Interviewer: The target is the enamine deaminase RidA from Pseudomonadota: MVKRYDVSGVRSPGGRYSLVAEVEAASQLYFLAGQTGVDESGRTGDGITEQAEICYGRVKRILEECGLELDNLVRLTVYLTDPDDIEAWRDVEVKALGRMVPPAHTLLVVARLARPEFLIEVEAVAAG

The starting nanobody, numbered sequentially along its chain, is: EVQLVESGGGLVQPGGSLRLSCTTSTSIDRGYLLGWYRQAPGKQRELVASIAIFQPPNYADSMKGRFTISRDNARNTVFLEMNNLTTEDTAVYYCNAYDAISPSLTKDYWGQGTQVTVSS

Backbone model:
């Protein structure tokens, strides 16, 4: 399955993310398309909190349709467009991931996403 | 934005024990790496022990078996139990909270320190 852990000699991120996500050789790998804050009707959420909630809901839905759950996450890559959105985004992610040992993680603040109204995009890898 | 308040320091004889406490101003179950560091006069600050929410505690090699770090999330408190103290343990002990949003976006919060003096 997926084991998530920190290693000695590298300062632990304290449970915010894992330094390593280890996948057993018998697992299948799932590379999810990046998800934006656009709902089922095609409306972009208002502000970072709503867009992030939509992103993680879409990631969760895709995992469910693959027969997976959040505990199958190997890593997340999060793209934001505004550093002032970091705190609000992290509150949403913490809530969305719940009590699981979190996956490996990269956070970037980029100049722009594909459309100017997009504040966040989330890219996930899972294994199961 | 995280405030840390240490207590429990003092004067102790060699072979003695002390328990240090650190109370935080925010919930410690939000993924901070919590730790104790110490600094003896003329020395660099060094890690004593650290503890994360999902991992076993980490100890500097010289502290193993004598010191124990633990946490009480309900009281927002982290502890350091120090046993079999020697004069080499004399230092100011600092509580630390490390917020690692990403490897390139980190912040350390420090308490003001508590003095531990081991002497006969």
């Amino acid at each position: 399955m997926v084991k998530r852990y920190d290693v000695s000699g590298v300062r632990s991120p304290g449970g915010r993310y894992s330094l390593v996500a280890e996948v057993e050789a018998a697992s299948q790998l799932y590379f999810l398309a990046g998800q934006t804050g656009v709902d089922e009707s095609g409306r972009t959420g208002d502000g970072i909190t709503e867009q992030a909630e939509i992103c993680y809901g879409r990631v969760k839905r895709i995992l469910e349709e693959c027969g997976l759950e959040l505990d199958n996450l190997v890593r997340l890559t999060v793209y934001l467009t505004d550093p002032d959105d970091i705190e609000a985004w992290r509150d949403v992610e913490v809530k969305a991931l719940g009590r699981m040992v979190p996956p490996a993680h990269t956070l970037l603040v980029v100049a722009r996403l594909a459309r100017p109204e997009f504040l966040i995009e989330v890219e996930a890898v899972a294994a199961g | 934005e995280v405030q840390l308040v240490e207590s429990g320091g003092g004067l102790v004889q060699p072979g003695g024990s002390l328990r240090l406490s650190c109370t935080t101003s925010t919930s410690i179950d939000r993924g901070y790496l919590l730790g104790w560091y110490r600094q003896a006069p003329g020395k660099q600050r060094e890690l004593v022990a650290s503890i994360a929410i999902f991992q076993p505690p980490n100890y500097a090699d010289s502290m193993k078996g004598r010191f124990t770090i633990s946490r009480d999330n309900a009281r927002n408190t982290v502890f350091l139990e120090m046993n079999n103290l020697t004069t080499e343990d004399t230092a100011v002990y600092y509580c630390n909270a490390y917020d690692a949003i990403s490897p390139s976006l980190t912040k350390d919060y420090w308490g003001q320190g508590t003095q531990v003096t081991v002497s006969s």

Designer: All structures and outcomes here come from a structure prediction model, not from measurement, and real binding may differ.

Interviewer: The first step makes Asn96Gln and Ile101Glu in the binder's CDR3. What happens?

Designer: The calculation disfavors the pair. In the starting template, Asn96 hydrogen-bonds to the target's Arg11, and Ile101 rests against its helical Ile86 and Arg90. The variant has no reliable pose, but glutamate may suit that partly greasy patch poorly, especially near the target's Glu87.

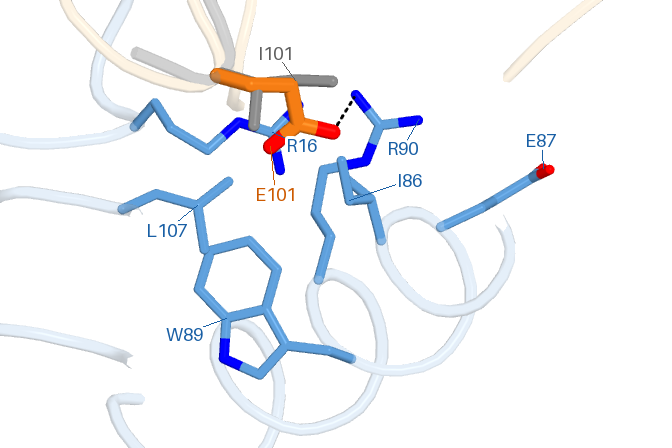
Ile101Glu near the target's Ile86, Glu87 and Arg90, with the old side chain gray, the new one orange and target residues blue. In every panel, a dashed line is a polar contact in that particular model; the text follows the consensus of the predictions, so the two can differ.

Interviewer: What about Asp99Leu and Ala100Ile, also in CDR3?

Designer: They are disfavored, and the model cannot place the binder confidently. Asp99 forms salt bridges with the target's Arg16 and Arg90, which leucine cannot do. Isoleucine may also crowd the target's Pro13, where the small Ala100 sits.

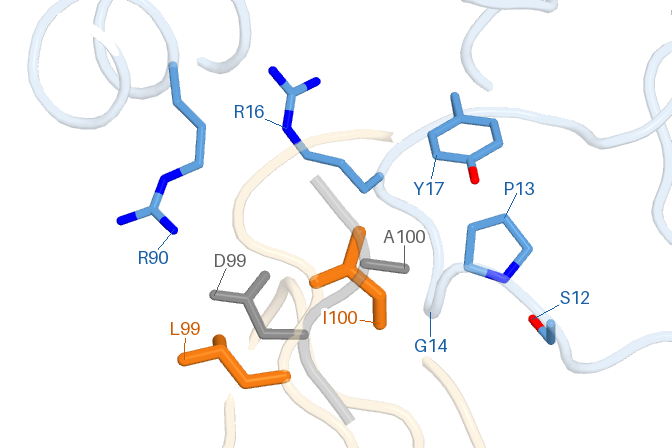
Ala100Ile and Asp99Leu beside the target's Pro13, Arg16 and Arg90.

Interviewer: And Leu33His in CDR1 with Phe54Gly in CDR2?

Designer: This variant is disfavored too, with an uncertain pose. Leu33 lies against the target's Arg11 and Ser12, and Phe54 covers its Gly15, Val101 and Pro102. Removing the ring and making position 33 more polar probably sacrifices nonpolar packing.

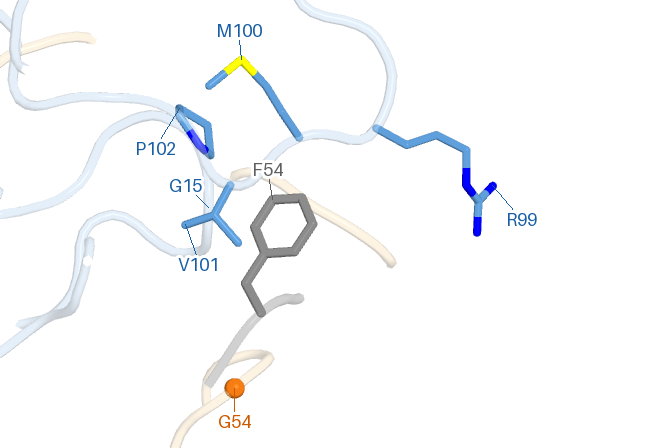
Phe54Gly near the target's Gly15, Val101 and Pro102.

Interviewer: How do Tyr32His in CDR1 and Tyr98Asp in CDR3 fare?

Designer: The calculation disfavors them and settles on no clear pose. Tyr32 only grazes the target, but Tyr98 leans on the target's Arg11. Aspartate offers a complementary charge, yet may be a poor replacement for a broad ring against arginine.

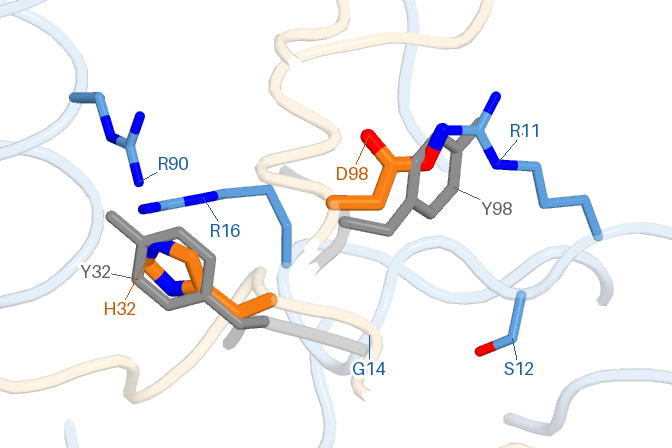
Tyr32His and Tyr98Asp with the target's Arg11, Gly14 and Arg16.

Interviewer: What comes of Ile53Thr in CDR2 and Ser102Phe in CDR3?

Designer: The calculation is about neutral, so the template stays. Both original residues make only glancing contact. Thr53 adds hydrogen bonding to the backbone of the target's Gly14, and Phe102 meets the target's Leu107. However, the binder's Ile101 loses contact with the target's Ile86, so gains and losses may cancel.

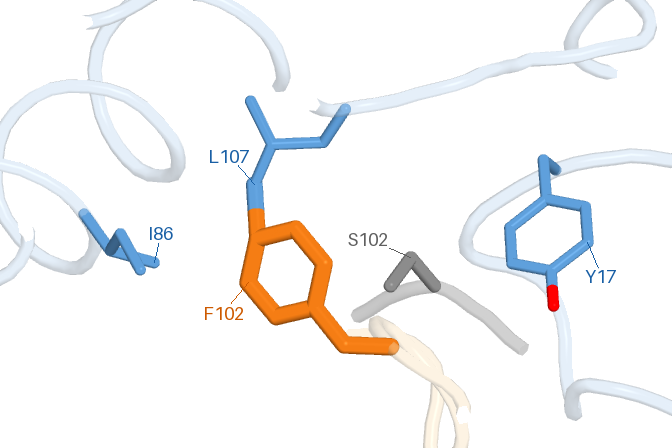
Ser102Phe near the target's Tyr17, Ile86 and Leu107.

Interviewer: Suppose Asn96Gln is paired with Leu105Tyr in CDR3.

Designer: That is disfavored, without a dependable pose. Longer glutamine might misalign the hydrogen bond to the target's Arg11, while tyrosine might be too bulky where Leu105 meets the target's Ile86.

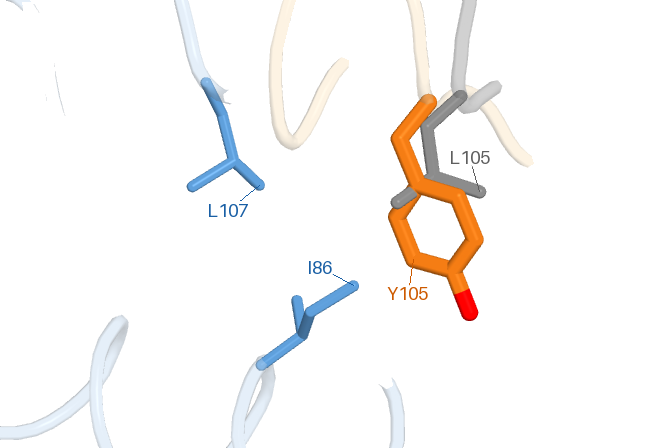
Leu105Tyr beside the target's Ile86 and Leu107.

Interviewer: What about Arg30Gln in CDR1, Ile53Val, Leu105Gln and Asp108Gly in CDR3?

Designer: Together they are disfavored, and placement is unreliable. Arg30 has a backbone hydrogen bond with the target's Arg16, and Ile53 is peripheral. The likelier costs are losing Asp108's salt bridge to the target's Arg11 and putting a polar group against its Ile86.

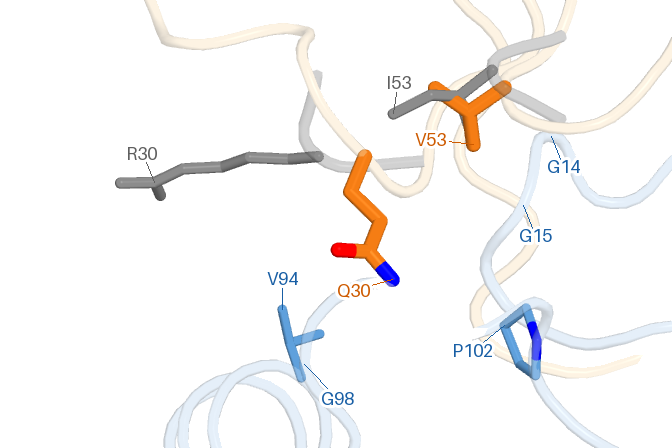
Arg30Gln and Ile53Val near the target's Gly14, Gly15 and Pro102.

Interviewer: And Leu33Met with Gln55Leu in CDR2?

Designer: The calculation disfavors both together and gives no trustworthy pose. Gln55 sits against the target's Asp6, a charged neighbor that leucine may suit less well. Flexible methionine might also fit the target's Arg11 and Ser12 less snugly than Leu33.

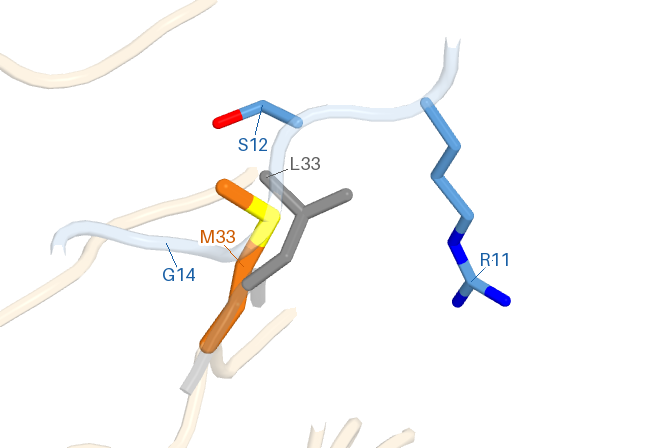
Leu33Met beside the target's Arg11, Ser12 and Gly14.

Interviewer: How about Gln55Asn, Asn96Asp, Tyr98Glu and, in CDR3, Pro103Val?

Designer: Disfavored, again with no clear placement. Gln55 shortens beside the target's Asp6, and Pro103 is replaced beside its Tyr17. Two acids replace neutral partners of the target's Arg11, which the binder's Asp108 already pairs with, so negative charge may become crowded.

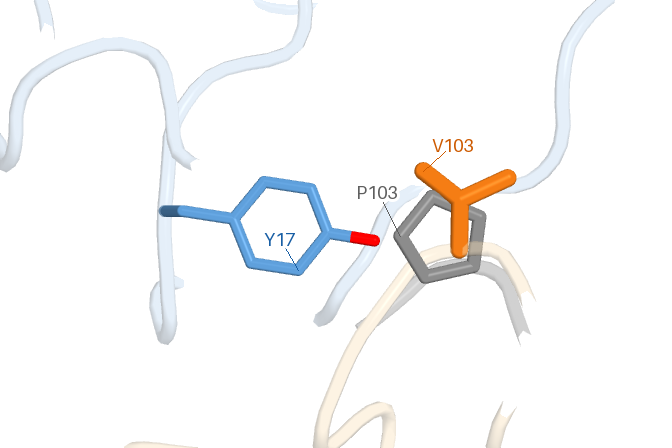
Pro103Val next to the target's Tyr17.

Interviewer: What do Tyr98Gln and Asp99Tyr do?

Designer: They are disfavored by the calculation. The pose is uncertain, but the substitutions remove both the ring against the target's Arg11 and the acid bridging its Arg16 and Arg90. A ring one position along apparently does not compensate.

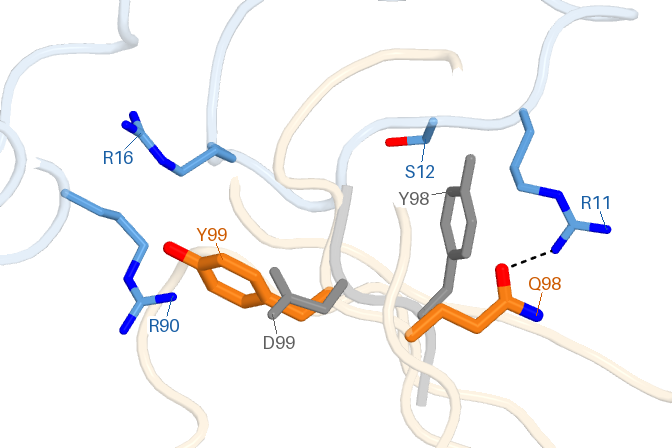
Asp99Tyr and Tyr98Gln with the target's Arg11, Arg16 and Arg90.

Interviewer: Then Phe54His with Pro103Leu?

Designer: This pair is disfavored and cannot be placed with confidence. Histidine keeps a ring, but a smaller, more polar one that may suit the target's Val101 and Pro102 less. Leucine also changes what faces the target's Tyr17.

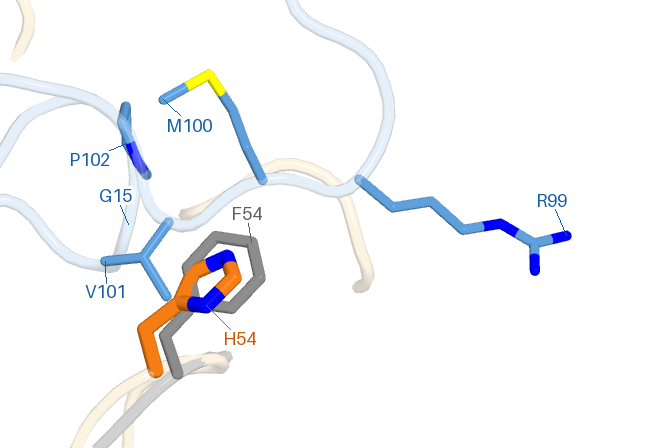
Phe54His, laid onto the template's pose, near the target's Gly15, Val101 and Pro102.

Interviewer: What about Arg30Asp and Tyr32Phe in CDR1?

Designer: The calculation favors them, and this becomes the template. Position 30 loses its backbone hydrogen bond to the target's Arg16, and both new residues only brush the target. The gains are next door: the binder's Asp29 forms a salt bridge with Arg16, and its Gly31 makes a backbone hydrogen bond with the target's Gly15. The binder's Leu33 and Phe54 lose contact with Arg11 and Gly15, respectively. Trading a positive charge for a negative one plausibly suits this arginine-rich surface, though neither substitution is tested alone.

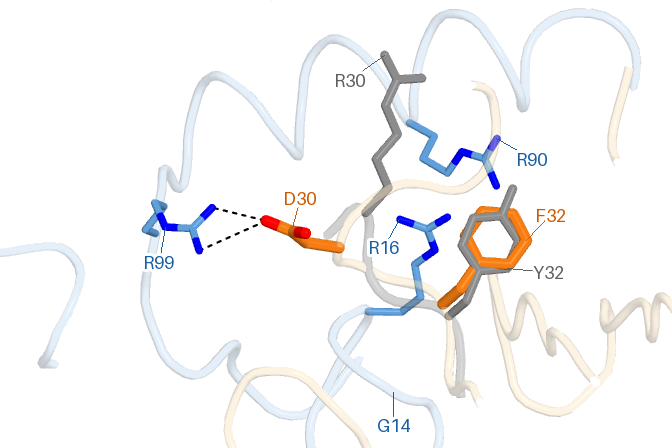
Arg30Asp and Tyr32Phe near the target's Gly14, Arg16 and Arg99.

Interviewer: On that template, how do Asn96Glu, Tyr98Asp, Asp99Tyr and Ala100Leu fare?

Designer: They are strongly disfavored, leaving no credible pose. All four positions touch the target: 96 and 98 at Arg11, 99 at Arg16 and Arg90, and 100 at Pro13. Net charge becomes more negative, which suggests that where the acids sit matters more than their number.

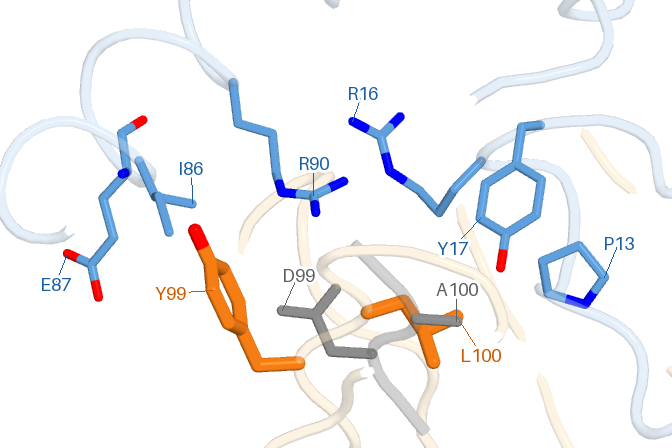
Asp99Tyr and Ala100Leu by the target's Pro13, Arg16 and Arg90.

Interviewer: And Ile53Val, Tyr98Phe, Ala100Ser and Ile101Phe?

Designer: This set is favored, and all four enter the template. Val53 stays peripheral, and Phe98 keeps the contact with the target's Arg11, so the tyrosine hydroxyl seems dispensable. Ser100 still fits against the target's Pro13 and adds a hydrogen bond to its Tyr17. Phe101 spreads over the target's helix, touching Glu87 as well as Ile86 and Arg90, and the binder's Leu33 regains Arg11. The new hydrogen bond and broader packing are plausible contributors, but the credit is shared.

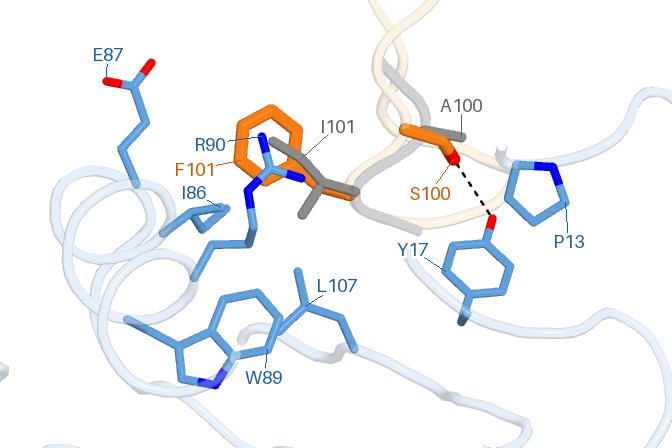
Ile101Phe and Ala100Ser with the target's Pro13, Tyr17, Ile86, Glu87 and Arg90.

Interviewer: What happens with Asp99Ser and Ser100Tyr?

Designer: The calculation disfavors them heavily, and the pose becomes uncertain. Serine cannot replace Asp99's salt bridges to the target's Arg16 and Arg90. Tyrosine is probably too large for Ser100's place beside the target's Pro13 and Tyr17.

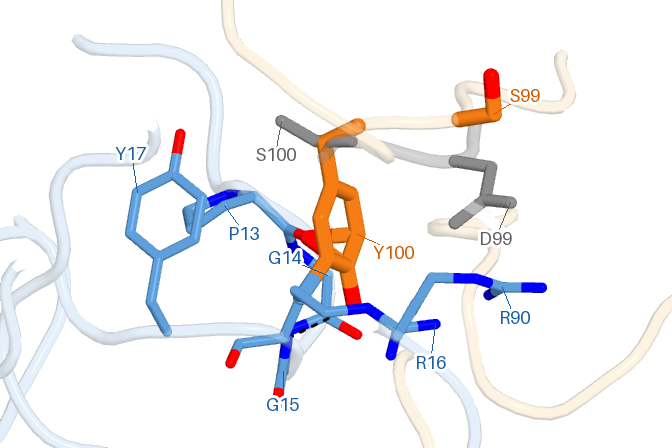
Ser100Tyr and Asp99Ser near the target's Pro13, Arg16, Tyr17 and Arg90.

Interviewer: How about Phe32Tyr with Pro103Val?

Designer: These are favored by the calculation and carried forward. The restored Tyr32 lies against the target's Arg16, which Phe32 only skimmed. Pro103 hardly reached the target's Tyr17 in the template, whereas Val103 makes a backbone hydrogen bond to it. Valine has the backbone NH that proline lacks and may let the loop adjust. The binder's Lys107 also gains a salt bridge to the target's Glu87. Pro103Val appeared in a disfavored set earlier, so context evidently matters.

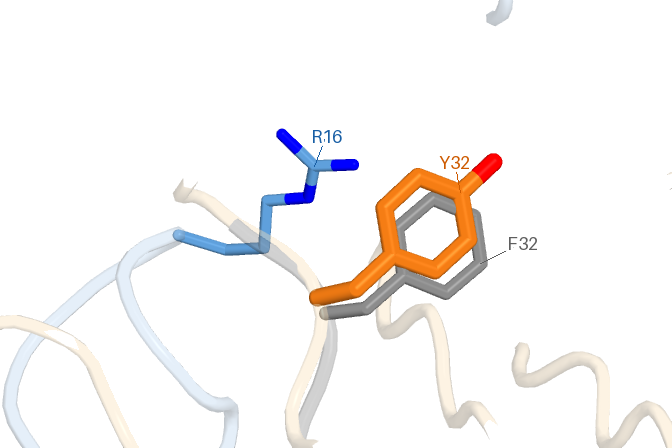
Phe32Tyr beside the target's Arg16.

Interviewer: And Ser102Tyr with Lys107Asn in CDR3?

Designer: That pair is strongly disfavored, with no reliable pose. Ser102 only brushes the target's Tyr17, while asparagine gives up Lys107's salt bridge to the target's Glu87. Phenylalanine at 102 was tolerated on the starting template, so the lost charge is the likelier cause, though the ring may fit this loop less well.

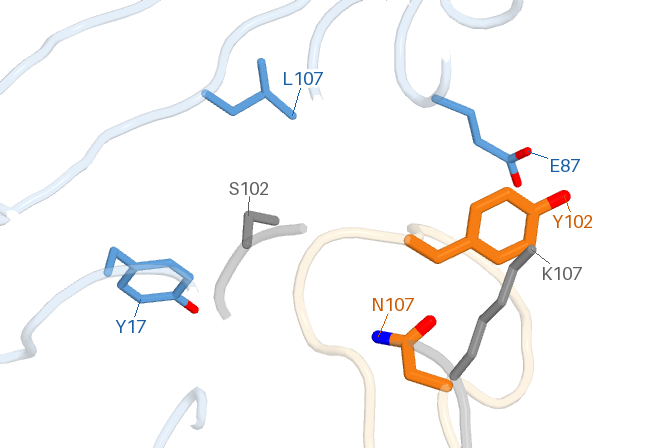
Ser102Tyr and Lys107Asn, laid onto the template's pose, near the target's Tyr17, Glu87 and Leu107.

Interviewer: Which design is best overall?

Designer: The template carrying Arg30Asp, Ile53Val, Tyr98Phe, Ala100Ser, Ile101Phe and Pro103Val. The calculation favors it far above the start, although its predicted interface is only moderately confident. Its sequence is: EVQLVESGGGLVQPGGSLRLSCTTSTSIDDGYLLGWYRQAPGKQRELVASIAVFQPPNYADSMKGRFTISRDNARNTVFLEMNNLTTEDTAVYYCNAFDSFSVSLTKDYWGQGTQVTVSS

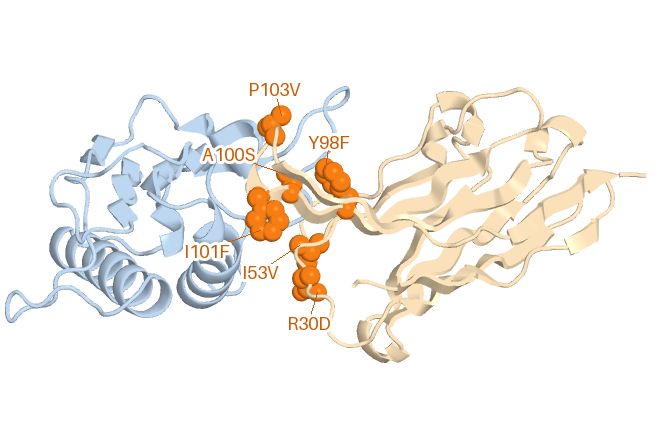
The whole final complex, with the target pale blue, the binder pale orange and side chains that differ from the start as orange spheres.

Interviewer: What does this target want from a binder?

Designer: The predictions favor well-placed acids facing its arginines: the binder's Asp29 at Arg16, Asp30 at Arg99, Asp99 at Arg16 and Arg90, and Asp108 at Arg11. The target's Glu87 takes the opposite charge, from Lys107. Around the target's Arg11, they favor neutral hydrogen bonds from the binder's Asn96 and framework Tyr37, plus a ring at 98.

Packing comes from the binder's Tyr32 on the target's Arg16, Phe54 on the loop from Arg99 to Pro102, and Phe101 and Leu105 on the helix around Ile86. Near the target's Pro13 and Tyr17, the predictions favor a small residue such as serine at binder position 100 and a backbone free to hydrogen-bond at 103.

They argue against removing the charges at binder positions 99, 107 and 108, adding bulk at 100, putting acids at 96, 98 or 101, or giving up phenylalanine at 54. Since substitutions always come in groups, each of these preferences is an inference.